Designing a nanobody against an iron-sulfur cluster carrier protein

The target, an iron-sulfur cluster carrier protein from a termite gut metagenome (possibly one domain of it): MKQPLFMAFSTQKGGVGKTTFSTLAASYLHYLKNYNVAVIDCDYPQWSIHSMRKREAEQLQTNTYYQNKAVALFESLGKGTYPVICTNPDNDIIARAKEFLSQESTAYDILLFDLPGTINNRGVIEAFLAMDYVFVPISTSRLAMESTLPFIISVNEMKTIYPQISLKNVFLFWNMVDY

The starting nanobody, numbered sequentially rather than by an antibody scheme: QVQLQESGGGLVQAGGSLRLSCAASGGTFLIDEMAWFRQAPGKAREFAAGIRVVSGGTDYEDSVKGRFTISRDNAKNTMYLQMNSLKPEDTAVYYCAADVYGYSLRYNPDLPDFYWGKGTQVTVSS

Modelled complex:
């Protein structure tokens, strides 16, 4: 397989830490498992992962302890941060991701997409269906669970109707540990 | 605060070569990606080539692939652009850019958080 895995964190409604888990997963895969990861931030106009990365970089500028830890980590891995590409879901998200991959000399293992929380247009739907895997965080909140289940059922129905799609599995996982 | 200084521009005949340099200073340990952009007279600024500082991964605009080579000397915090087989359409002001946040310079060039040099003129005569 020459193409990287396309992965997303997504939910239908009532987001339950999607961006937090996206950044944790990207960091784990990129830094601890040493895969080559890139992030496609499609949560326009907020671009929450972009905003979180900016705050992290600002903290590094002011904290020598974390600066030293980051430099040592980058040197040991032979790579820096995972790149973040901001895009608009009204664009062809998949085409833009493939253009990025074709232009980069780095052979990426994983592209992680931070898709909008609401599947409300053809571009977002097409991107969702082009993922290899989608991870859906859930919480103990009754409201979050009630919006998640119909979403999962709809995805399974689409897989039945359109067997040519790339999507292999949707995984549920617990998000909330306290109130 | 990152400061960028370009050099190496000038006048060259078509088919010739130039090597541009961009020296970075101030907070350079934060630099994650560096790139060259160029702006021809009357045109929008466009990406030419980029390099990931630690990994050395590169990215080229199609019109310069095979003719331009980007490189970096990490010890000197200096990025280079070796430009070969120059054409009159390569005439432009070449700008050095740096990113400290892990953004893609090519795909996010309008973000206000990037650092830019003042530019160096490259003129290719026919």
């Amino acid at each position: 397989m020459k193409q990287p895995l396309f992965m997303a964190f997504s939910t239908q409604k009532g987001g339950v830490g999607k961006t937090t888990f996206s950044t944790l997963a990207a960091s784990y895969l990129h830094y601890l498992k040493n895969y080559n990861v890139a992030v496609i931030d499609c949560d326009y106009p907020q671009w929450s992962i972009h905003s979180m990365r900016k705050r992290e970089a600002e903290q590094l500028q002011t904290n020598t302890y974390y600066q030293n830890k980051a430099v040592a980590l980058f040197e040991s891995l032979g790579k820096g941060t995972y790149p973040v590409i901001c895009t608009n879901p009204d664009n062809d998200i998949i085409a833009r991701a493939k253009e990025f991959l074709s232009q980069e000399s780095t052979a990426y293992d994983i592209l992680l997409f931070d898709l909008p929380g609401t599947i409300n247009n053809r571009g977002v739907i097409e991107a969702f269906l082009a993922m290899d895997y989608v991870f859906v965080p859930i919480s103990t909140s009754r409201l979050a669970m009630e919006s998640t289940l119909p979403f999962i059922i709809s995805v399974n129905e689409m897989k039945t109707i359109y067997p040519q799609i790339s999507l292999k599995n949707v995984f549920l996982f617990w998000n909330m540990v306290d109130y | 605060q990152v400061q960028l200084q370009e050099s190496g521009g000038g006048l060259v005949q078509a088919g010739g070569s130039l090597r541009l340099s961009c020296a970075a200073s101030g907070g350079t340990f934060l630099i994650d990606e560096m790139a060259w952009f160029r702006q021809a007279p009357g045109k929008a600024r466009e990406f030419a080539a980029g390099i990931r500082v630690v990994s050395g991964g590169t990215d080229y605009e199609d019109s310069v692939k095979g003719r331009f080579t980007i490189s970096r000397d990490n010890a000197k915090n200096t990025m280079y652009l070796q430009m070969n087989s120059l054409k009159p359409e390569d005439t432009a002001v070449y700008y050095c850019a740096a990113d400290v946040y892990g953004y893609s310079l090519r795909y996010n060039p309008d973000l206000p958080d990037f650092y830019w040099g003042k530019g160096t003129q490259v003129t290719v005569s026919s």

All structures and outcomes described here are computed predictions, and none comes from a laboratory measurement.

Round 1. The starting design, which serves as the first reference, receives F29Y in CDR1 and Y101P, R106Y and N108Y in CDR3. Predicted affinity falls sharply. In the reference, binder Phe29 rests against target Gln67, while binder Tyr101 lies along the target helix at Lys54 and Ala57 and hydrogen-bonds through its backbone to Arg53. Binder Arg106 and Asn108 bond to target Gln103 and the backbone of Cys86, respectively. The variant has no reliable placement on the target. Proline restricts the backbone and the new tyrosines in CDR3 need room, but no single change can be blamed.

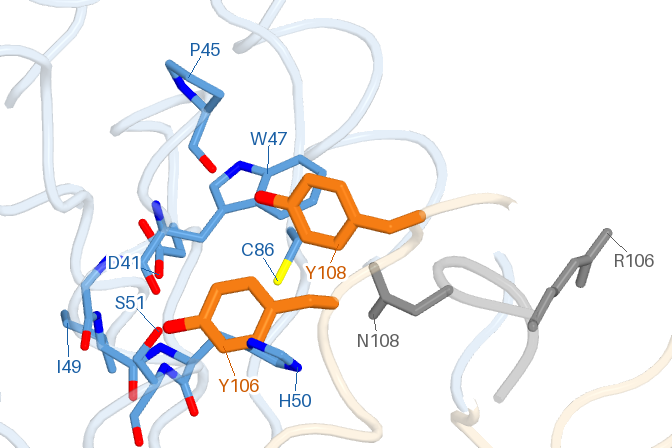
N108Y and R106Y laid onto the reference pose near target Trp47, His50 and Cys86, with old side chains in gray, new ones in orange and target residues in blue. In every panel, a dashed line is a polar contact in that particular model; only those that persist from model to model count as bonds in the text.

Round 2. D32N in CDR1, R52G in CDR2 and D113P in CDR3 are made together, and computed binding goes down steeply. Binder Asp32 normally hydrogen-bonds to target Thr81, including its backbone. The other changes remove salt bridges, from binder Arg52 to target Glu104 and from binder Asp113 to target Lys54. Losing these charge pairs plausibly explains the result, although the variant's position is too uncertain to show what survives.

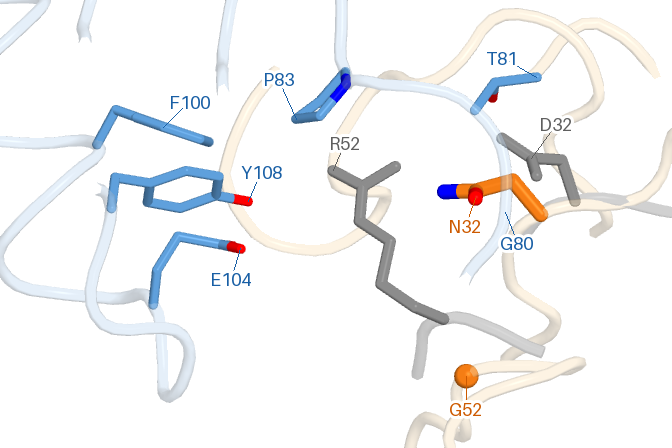
D32N and R52G, with target Thr81, Pro83 and Glu104.

Round 3. T58L in CDR2, with Y107E and D113E in CDR3, leaves predicted affinity about the same, so the reference stands. Binder Leu58 retains a backbone hydrogen bond to target Ser105, though the backbone-to-backbone link made by threonine disappears. Binder Glu113 preserves the salt bridge with target Lys54. Like the tyrosine it replaces, binder Glu107 touches target Ile85 and Phe100 and bonds through its backbone to Arg96, and it now forms a salt bridge with that arginine too. The added charge pair brings no net benefit in this combination.

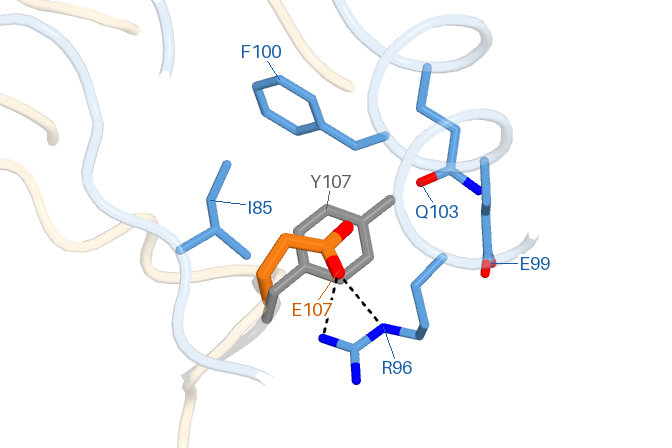
Y107E, with target Ile85, Arg96 and Phe100.

Round 4. D32R, made alone, is expected to reduce affinity greatly. A short acid that hydrogen-bonds to the target loop at Thr81 gives way to a long, positively charged side chain, and no dependable complex emerges. Arginine probably cannot fit this part of the interface, though its size and charge cannot be separated as causes.

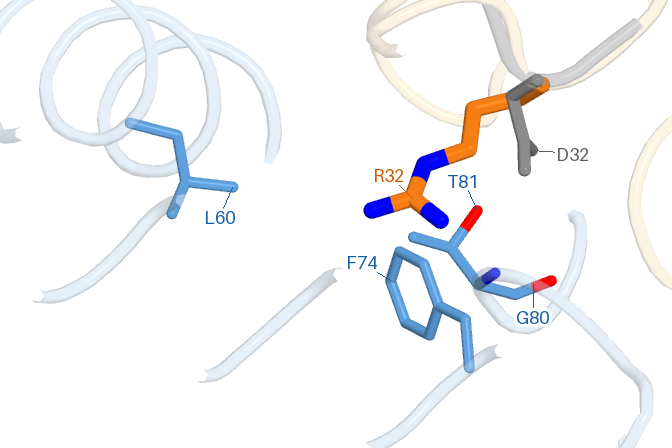
D32R laid onto the reference pose, with target Phe74, Gly80 and Thr81.

Round 5. With Y107P, computed binding goes down. Binder Tyr107 sits against target Ile85, Arg96 and Phe100, and its backbone hydrogen-bonds to Arg96. The proline variant cannot be placed with confidence. Glutamate was tolerated here in round 3, so loss of the aromatic ring is an unlikely explanation by itself. More probably, proline forces CDR3 into a shape that fits the target less well.

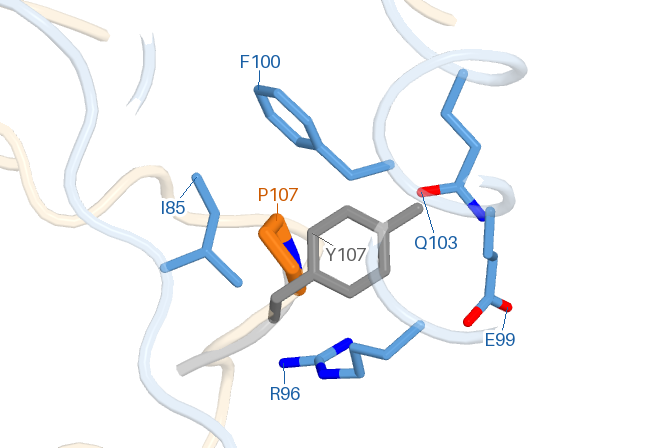
Y107P, with target Ile85, Arg96 and Phe100.

Round 6. F29Y is combined with G102I and R106K in CDR3, a set that is expected to hurt binding badly. In the reference, binder Phe29 meets target Gln67, binder Arg106 bonds to target Gln103, and the backbone of binder Gly102 pairs with that of Val84 in a target strand. The variant finds no convincing position. A branched isoleucine could obstruct the close approach that glycine allows, but the accompanying changes may also contribute.

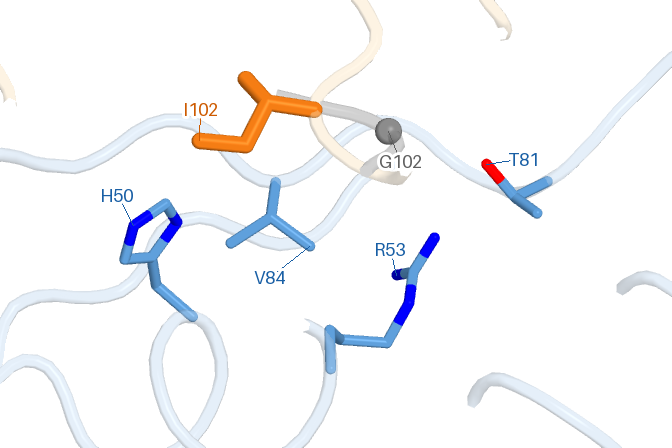
G102I, with target His50, Arg53 and Val84.

Round 7. After D32G, S55R in CDR2 and Y107H, predicted affinity is essentially unchanged, and the reference stays. Binder Gly32 gives up the bonds to target Thr81 and makes no lasting contact. Binder Arg55 lies against target Gly78, whereas serine touched Lys79. Binder His107 keeps the contacts with target Ile85 and Phe100 and the backbone bond to Arg96, and adds hydrogen bonds to Gln103 and Glu104. Gains may offset losses here, but the acid at binder position 32 appears dispensable.

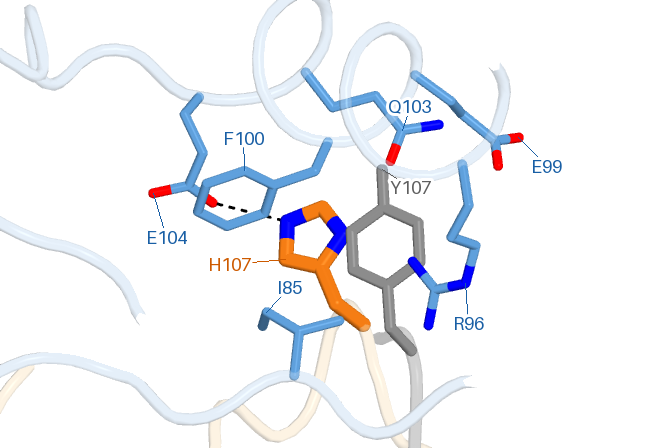
Y107H, with target Ile85, Arg96, Phe100, Gln103 and Glu104.

Round 8. The single change R52D makes predicted affinity fall a long way. Binder Arg52 lies against target Pro83 and forms a salt bridge with Glu104. Aspartate is too short to reproduce that reach and has the same charge as the target glutamate. The resulting complex is poorly defined. Together with round 2, this suggests that the arginine is an anchor of the interface.

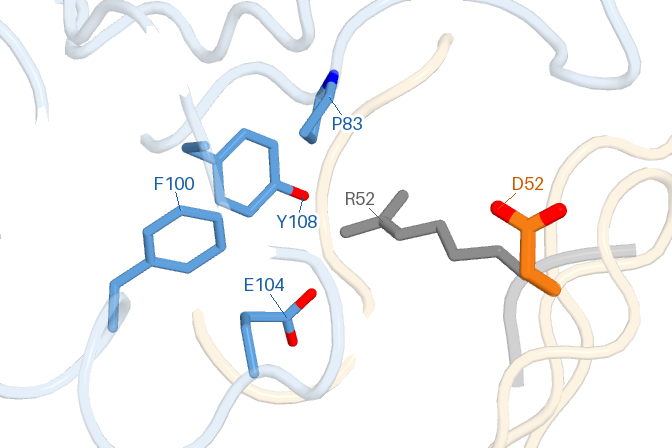
R52D, with target Pro83, Phe100 and Glu104.

Round 9. L30E in CDR1 joins R52V, Y107N and D113P, and computed binding drops heavily. The changes replace a leucine that touches target Gln61, a tyrosine that covers target Ile85 and Phe100, and the binder's salt-bridge partners for target Glu104 and Lys54. No trustworthy arrangement is found. The result fits a need for binder Arg52, but says little about any of the changes individually.

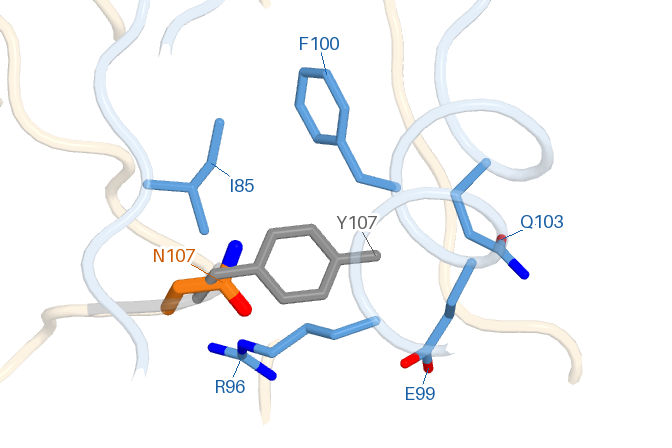
Y107N laid onto the reference pose, with target Ile85, Arg96 and Phe100.

Round 10. D32N, this time on its own, is expected to enhance affinity, and the variant becomes the reference. Binder Asn32 still hydrogen-bonds to target Thr81 and now nestles against it, although the bond to that residue's backbone is lost. A neutral amide may suit the site because it offers hydrogen bonding without the cost of drawing a charge out of water. The loss in round 2 therefore probably came from R52G, D113P or both.

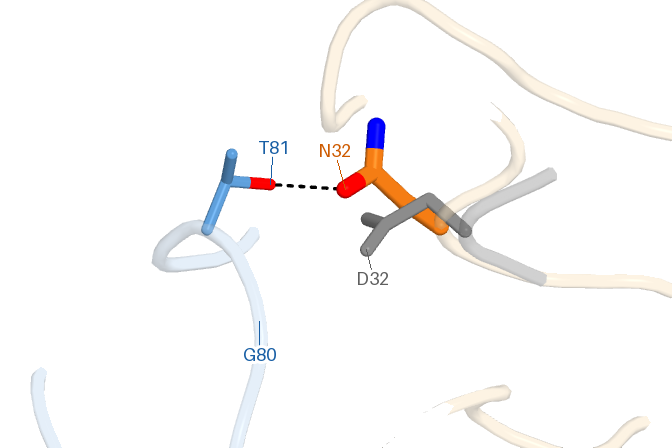
D32N, with target Gly80 and Thr81.

Round 11. The next changes are F29S and N32H in CDR1, D59Q in CDR2 and S104N in CDR3. Predicted affinity rises, and all are carried forward. Binder Ser29 only grazes target Val71, where phenylalanine had rested on Gln67, and binder His32 turns from target Thr81 to the ring of Phe74. Binder Gln59 hydrogen-bonds to target Glu104, replacing an aspartate that sat close to this like charge. Binder Asn104 settles against target Pro83 and Ile85, while the backbone bonds from binder positions 102 and 104 to target Val84 are lost. Relief of repulsion and new side-chain contacts could both help, but their shares are unknown.

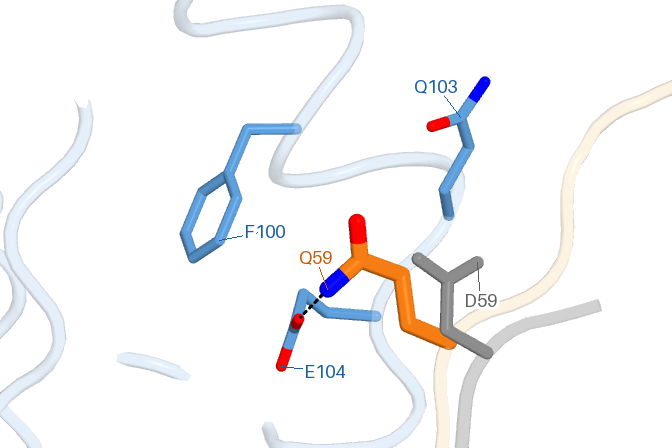
D59Q, with target Phe100, Gln103 and Glu104.

Round 12. S55G, T58V, N104D and Y107L together leave computed binding roughly level and are not kept. Binder Gly55 merely brushes target Gly78, and binder Val58 retains the backbone bonds to target Ser105 without threonine's side-chain bond. Binder Asp104 touches target Ile85 and Phe100 but brings a negative charge near Glu104. Binder Leu107 covers target Ile85, Arg96 and Phe100 much as tyrosine does, with a backbone bond to Arg96. The overall tolerance suggests that the side chains at binder positions 55 and 58 matter little.

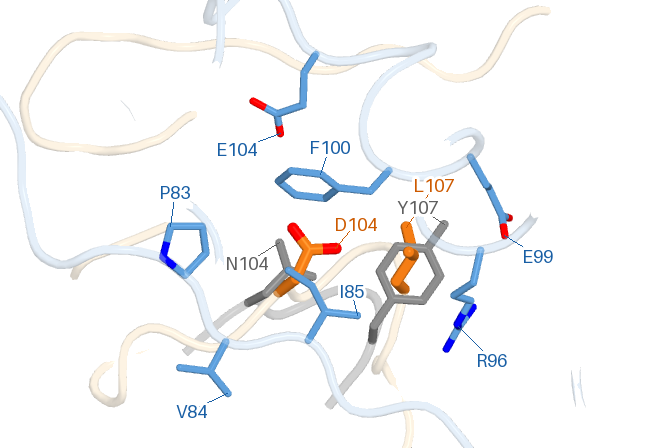
Y107L and N104D, with target Ile85, Arg96, Phe100 and Glu104.

Round 13. Y107N alone is expected to reduce affinity. In the current reference, binder Tyr107 lies against target Ile85, Arg96 and Phe100, pairs backbones with Cys86 and hydrogen-bonds to Glu99. Asparagine exchanges all of this for a hydrogen bond to target Gln103. Glutamate, histidine and leucine each kept contact with Ile85 and a backbone bond to Arg96, so the penalty may come from this part of CDR3 leaving its seat on the target.

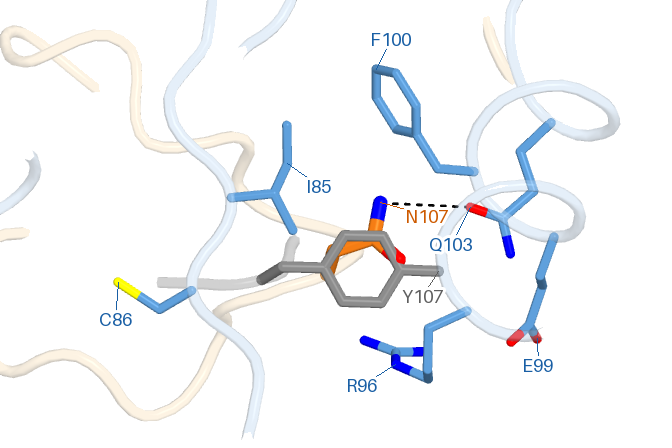
Y107N, with target Ile85, Cys86, Arg96, Phe100 and Gln103.

Round 14. L30I and V54A, in CDR1 and CDR2, accompany Y103T and P109D in CDR3. Predicted affinity falls markedly. Binder Ile30 makes only glancing contact with target Leu60 and Gln67, and binder Ala54 keeps target Lys79 but loses valine's contacts with Phe74 and Gly78. Binder Thr103 reaches target His50 and Val84, but no longer Arg53 and Lys54. Binder Asp109 abandons the proline's contacts with target Trp47, His50 and Cys86. Backbone bonds to target Val84 return, yet apparently cannot make up for the loss of nonpolar contact in several places.

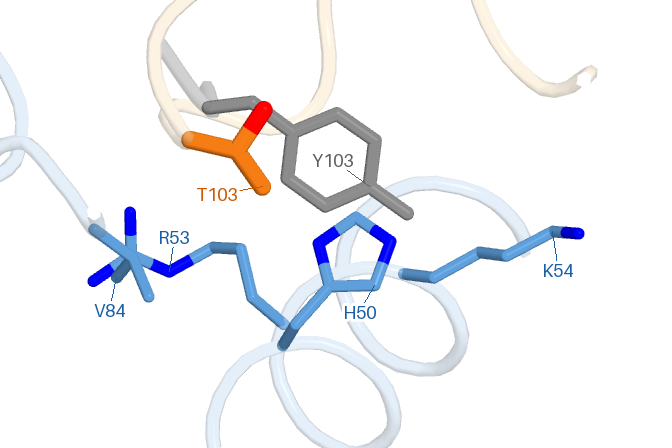
Y103T, with target His50, Arg53, Lys54 and Val84.

Round 15. L30Q makes no appreciable difference to computed binding, and leucine stays. Binder Gln30 keeps the contact with target Gln61 and loses the one with Gln67. These target neighbours are polar, which may be why a polar side chain serves about as well as a hydrophobic one.

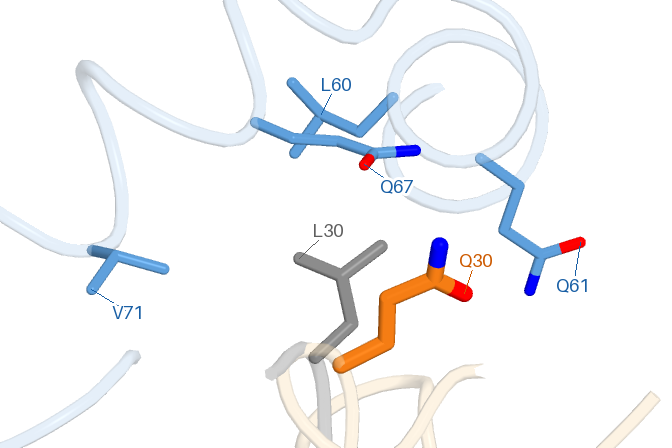
L30Q, with target Leu60, Gln61 and Gln67.

Round 16. Y107S is expected to help binding, and it enters the reference. Binder Ser107 gives up tyrosine's contacts with target Phe100, Glu99 and Cys86, but stays against Ile85 and bonds through its backbone to Arg96. Unlike asparagine, it thus keeps the features shared by the tolerated replacements. Elsewhere, binder Tyr101 regains its backbone bond to target Arg53. A small side chain may let CDR3 settle more comfortably, although the contacts alone do not fully explain the gain.

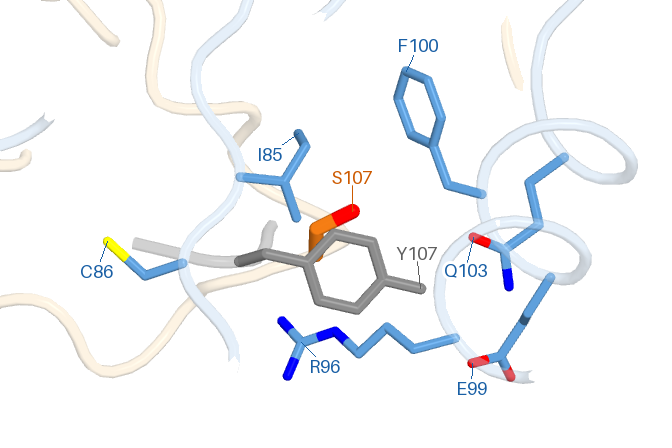
Y107S, with target Ile85, Cys86, Arg96 and Phe100.

Round 17. With S29T, predicted affinity holds steady, and serine is retained. Binder Ser29 hydrogen-bonds to target Gln67 in the reference, whereas threonine simply leans against it. Neither interaction seems to offer an advantage.

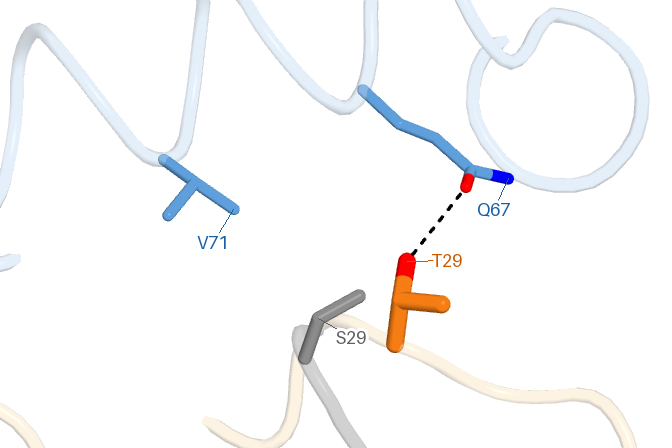
S29T, with target Gln67 and Val71.

Round 18. L30I, Q59D and Y103F are made together. Computed binding goes up, and the changes are kept. Binder Ile30 moves from target Leu60, Gln61 and Gln67 to the hydrophobic Val71 and Phe74, while binder Thr28 and Ser29 form hydrogen bonds to target Gln61. Binder Asp59 again sits near the like charge of target Glu104, but now hydrogen-bonds to Ser105. Binder Phe103 loses tyrosine's bonds to the backbone of target His50 and Lys54, yet lies against His50, Arg53, Lys54 and Val84, suggesting that the ring matters more than the hydroxyl. No change can take sole credit, particularly as L30I also featured in round 14 and the opposite change at position 59 in round 11.

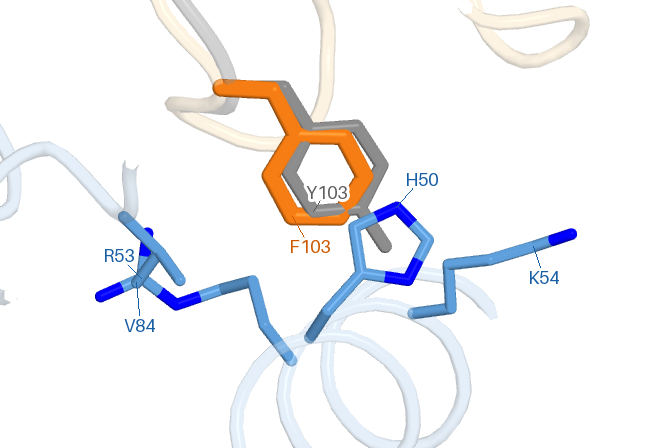
Y103F, with target His50, Arg53, Lys54 and Val84.

The design from round 18 is the best overall, with a confidently modelled interface and a predicted affinity far above that of the start. It carries F29S, L30I, D32H, Y103F, S104N and Y107S.

Its sequence: QVQLQESGGGLVQAGGSLRLSCAASGGTSIIHEMAWFRQAPGKAREFAAGIRVVSGGTDYEDSVKGRFTISRDNAKNTMYLQMNSLKPEDTAVYYCAADVYGFNLRSNPDLPDFYWGKGTQVTVSS

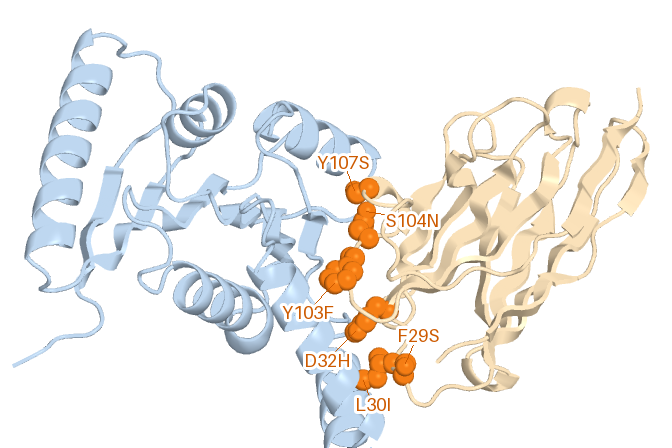
The final complex, with the target in pale blue, the binder in pale orange and the side chains that differ from the start as orange spheres.

The predictions favor a binder that keeps Arg52 opposite target Glu104 and an acid at position 113 opposite target Lys54, the arginine being the better supported. In CDR3 they favor aromatic rings at 101 and 103 against the target helix around His50 to Ala57, with Gly102 close to the strand at Val84, though these positions were only varied in combination. Binder position 107 does best with serine and accepts several larger residues, apparently as long as it stays against target Ile85 and its backbone remains bonded to the target.

Around target Val71, Phe74 and Thr81, the predictions favor hydrophobic side chains at binder positions 30 and 54 and asparagine or histidine at 32. A small polar residue suffices at 29, and positions 55, 58 and 59 allow some variety. They disfavor arginine at 32, aspartate at 52, and proline or asparagine at 107. Sets of changes that put proline at 101 or 113, add bulk at 102 or 108, or strip nonpolar contact from 54, 103 and 109 together are also predicted to bind much more weakly.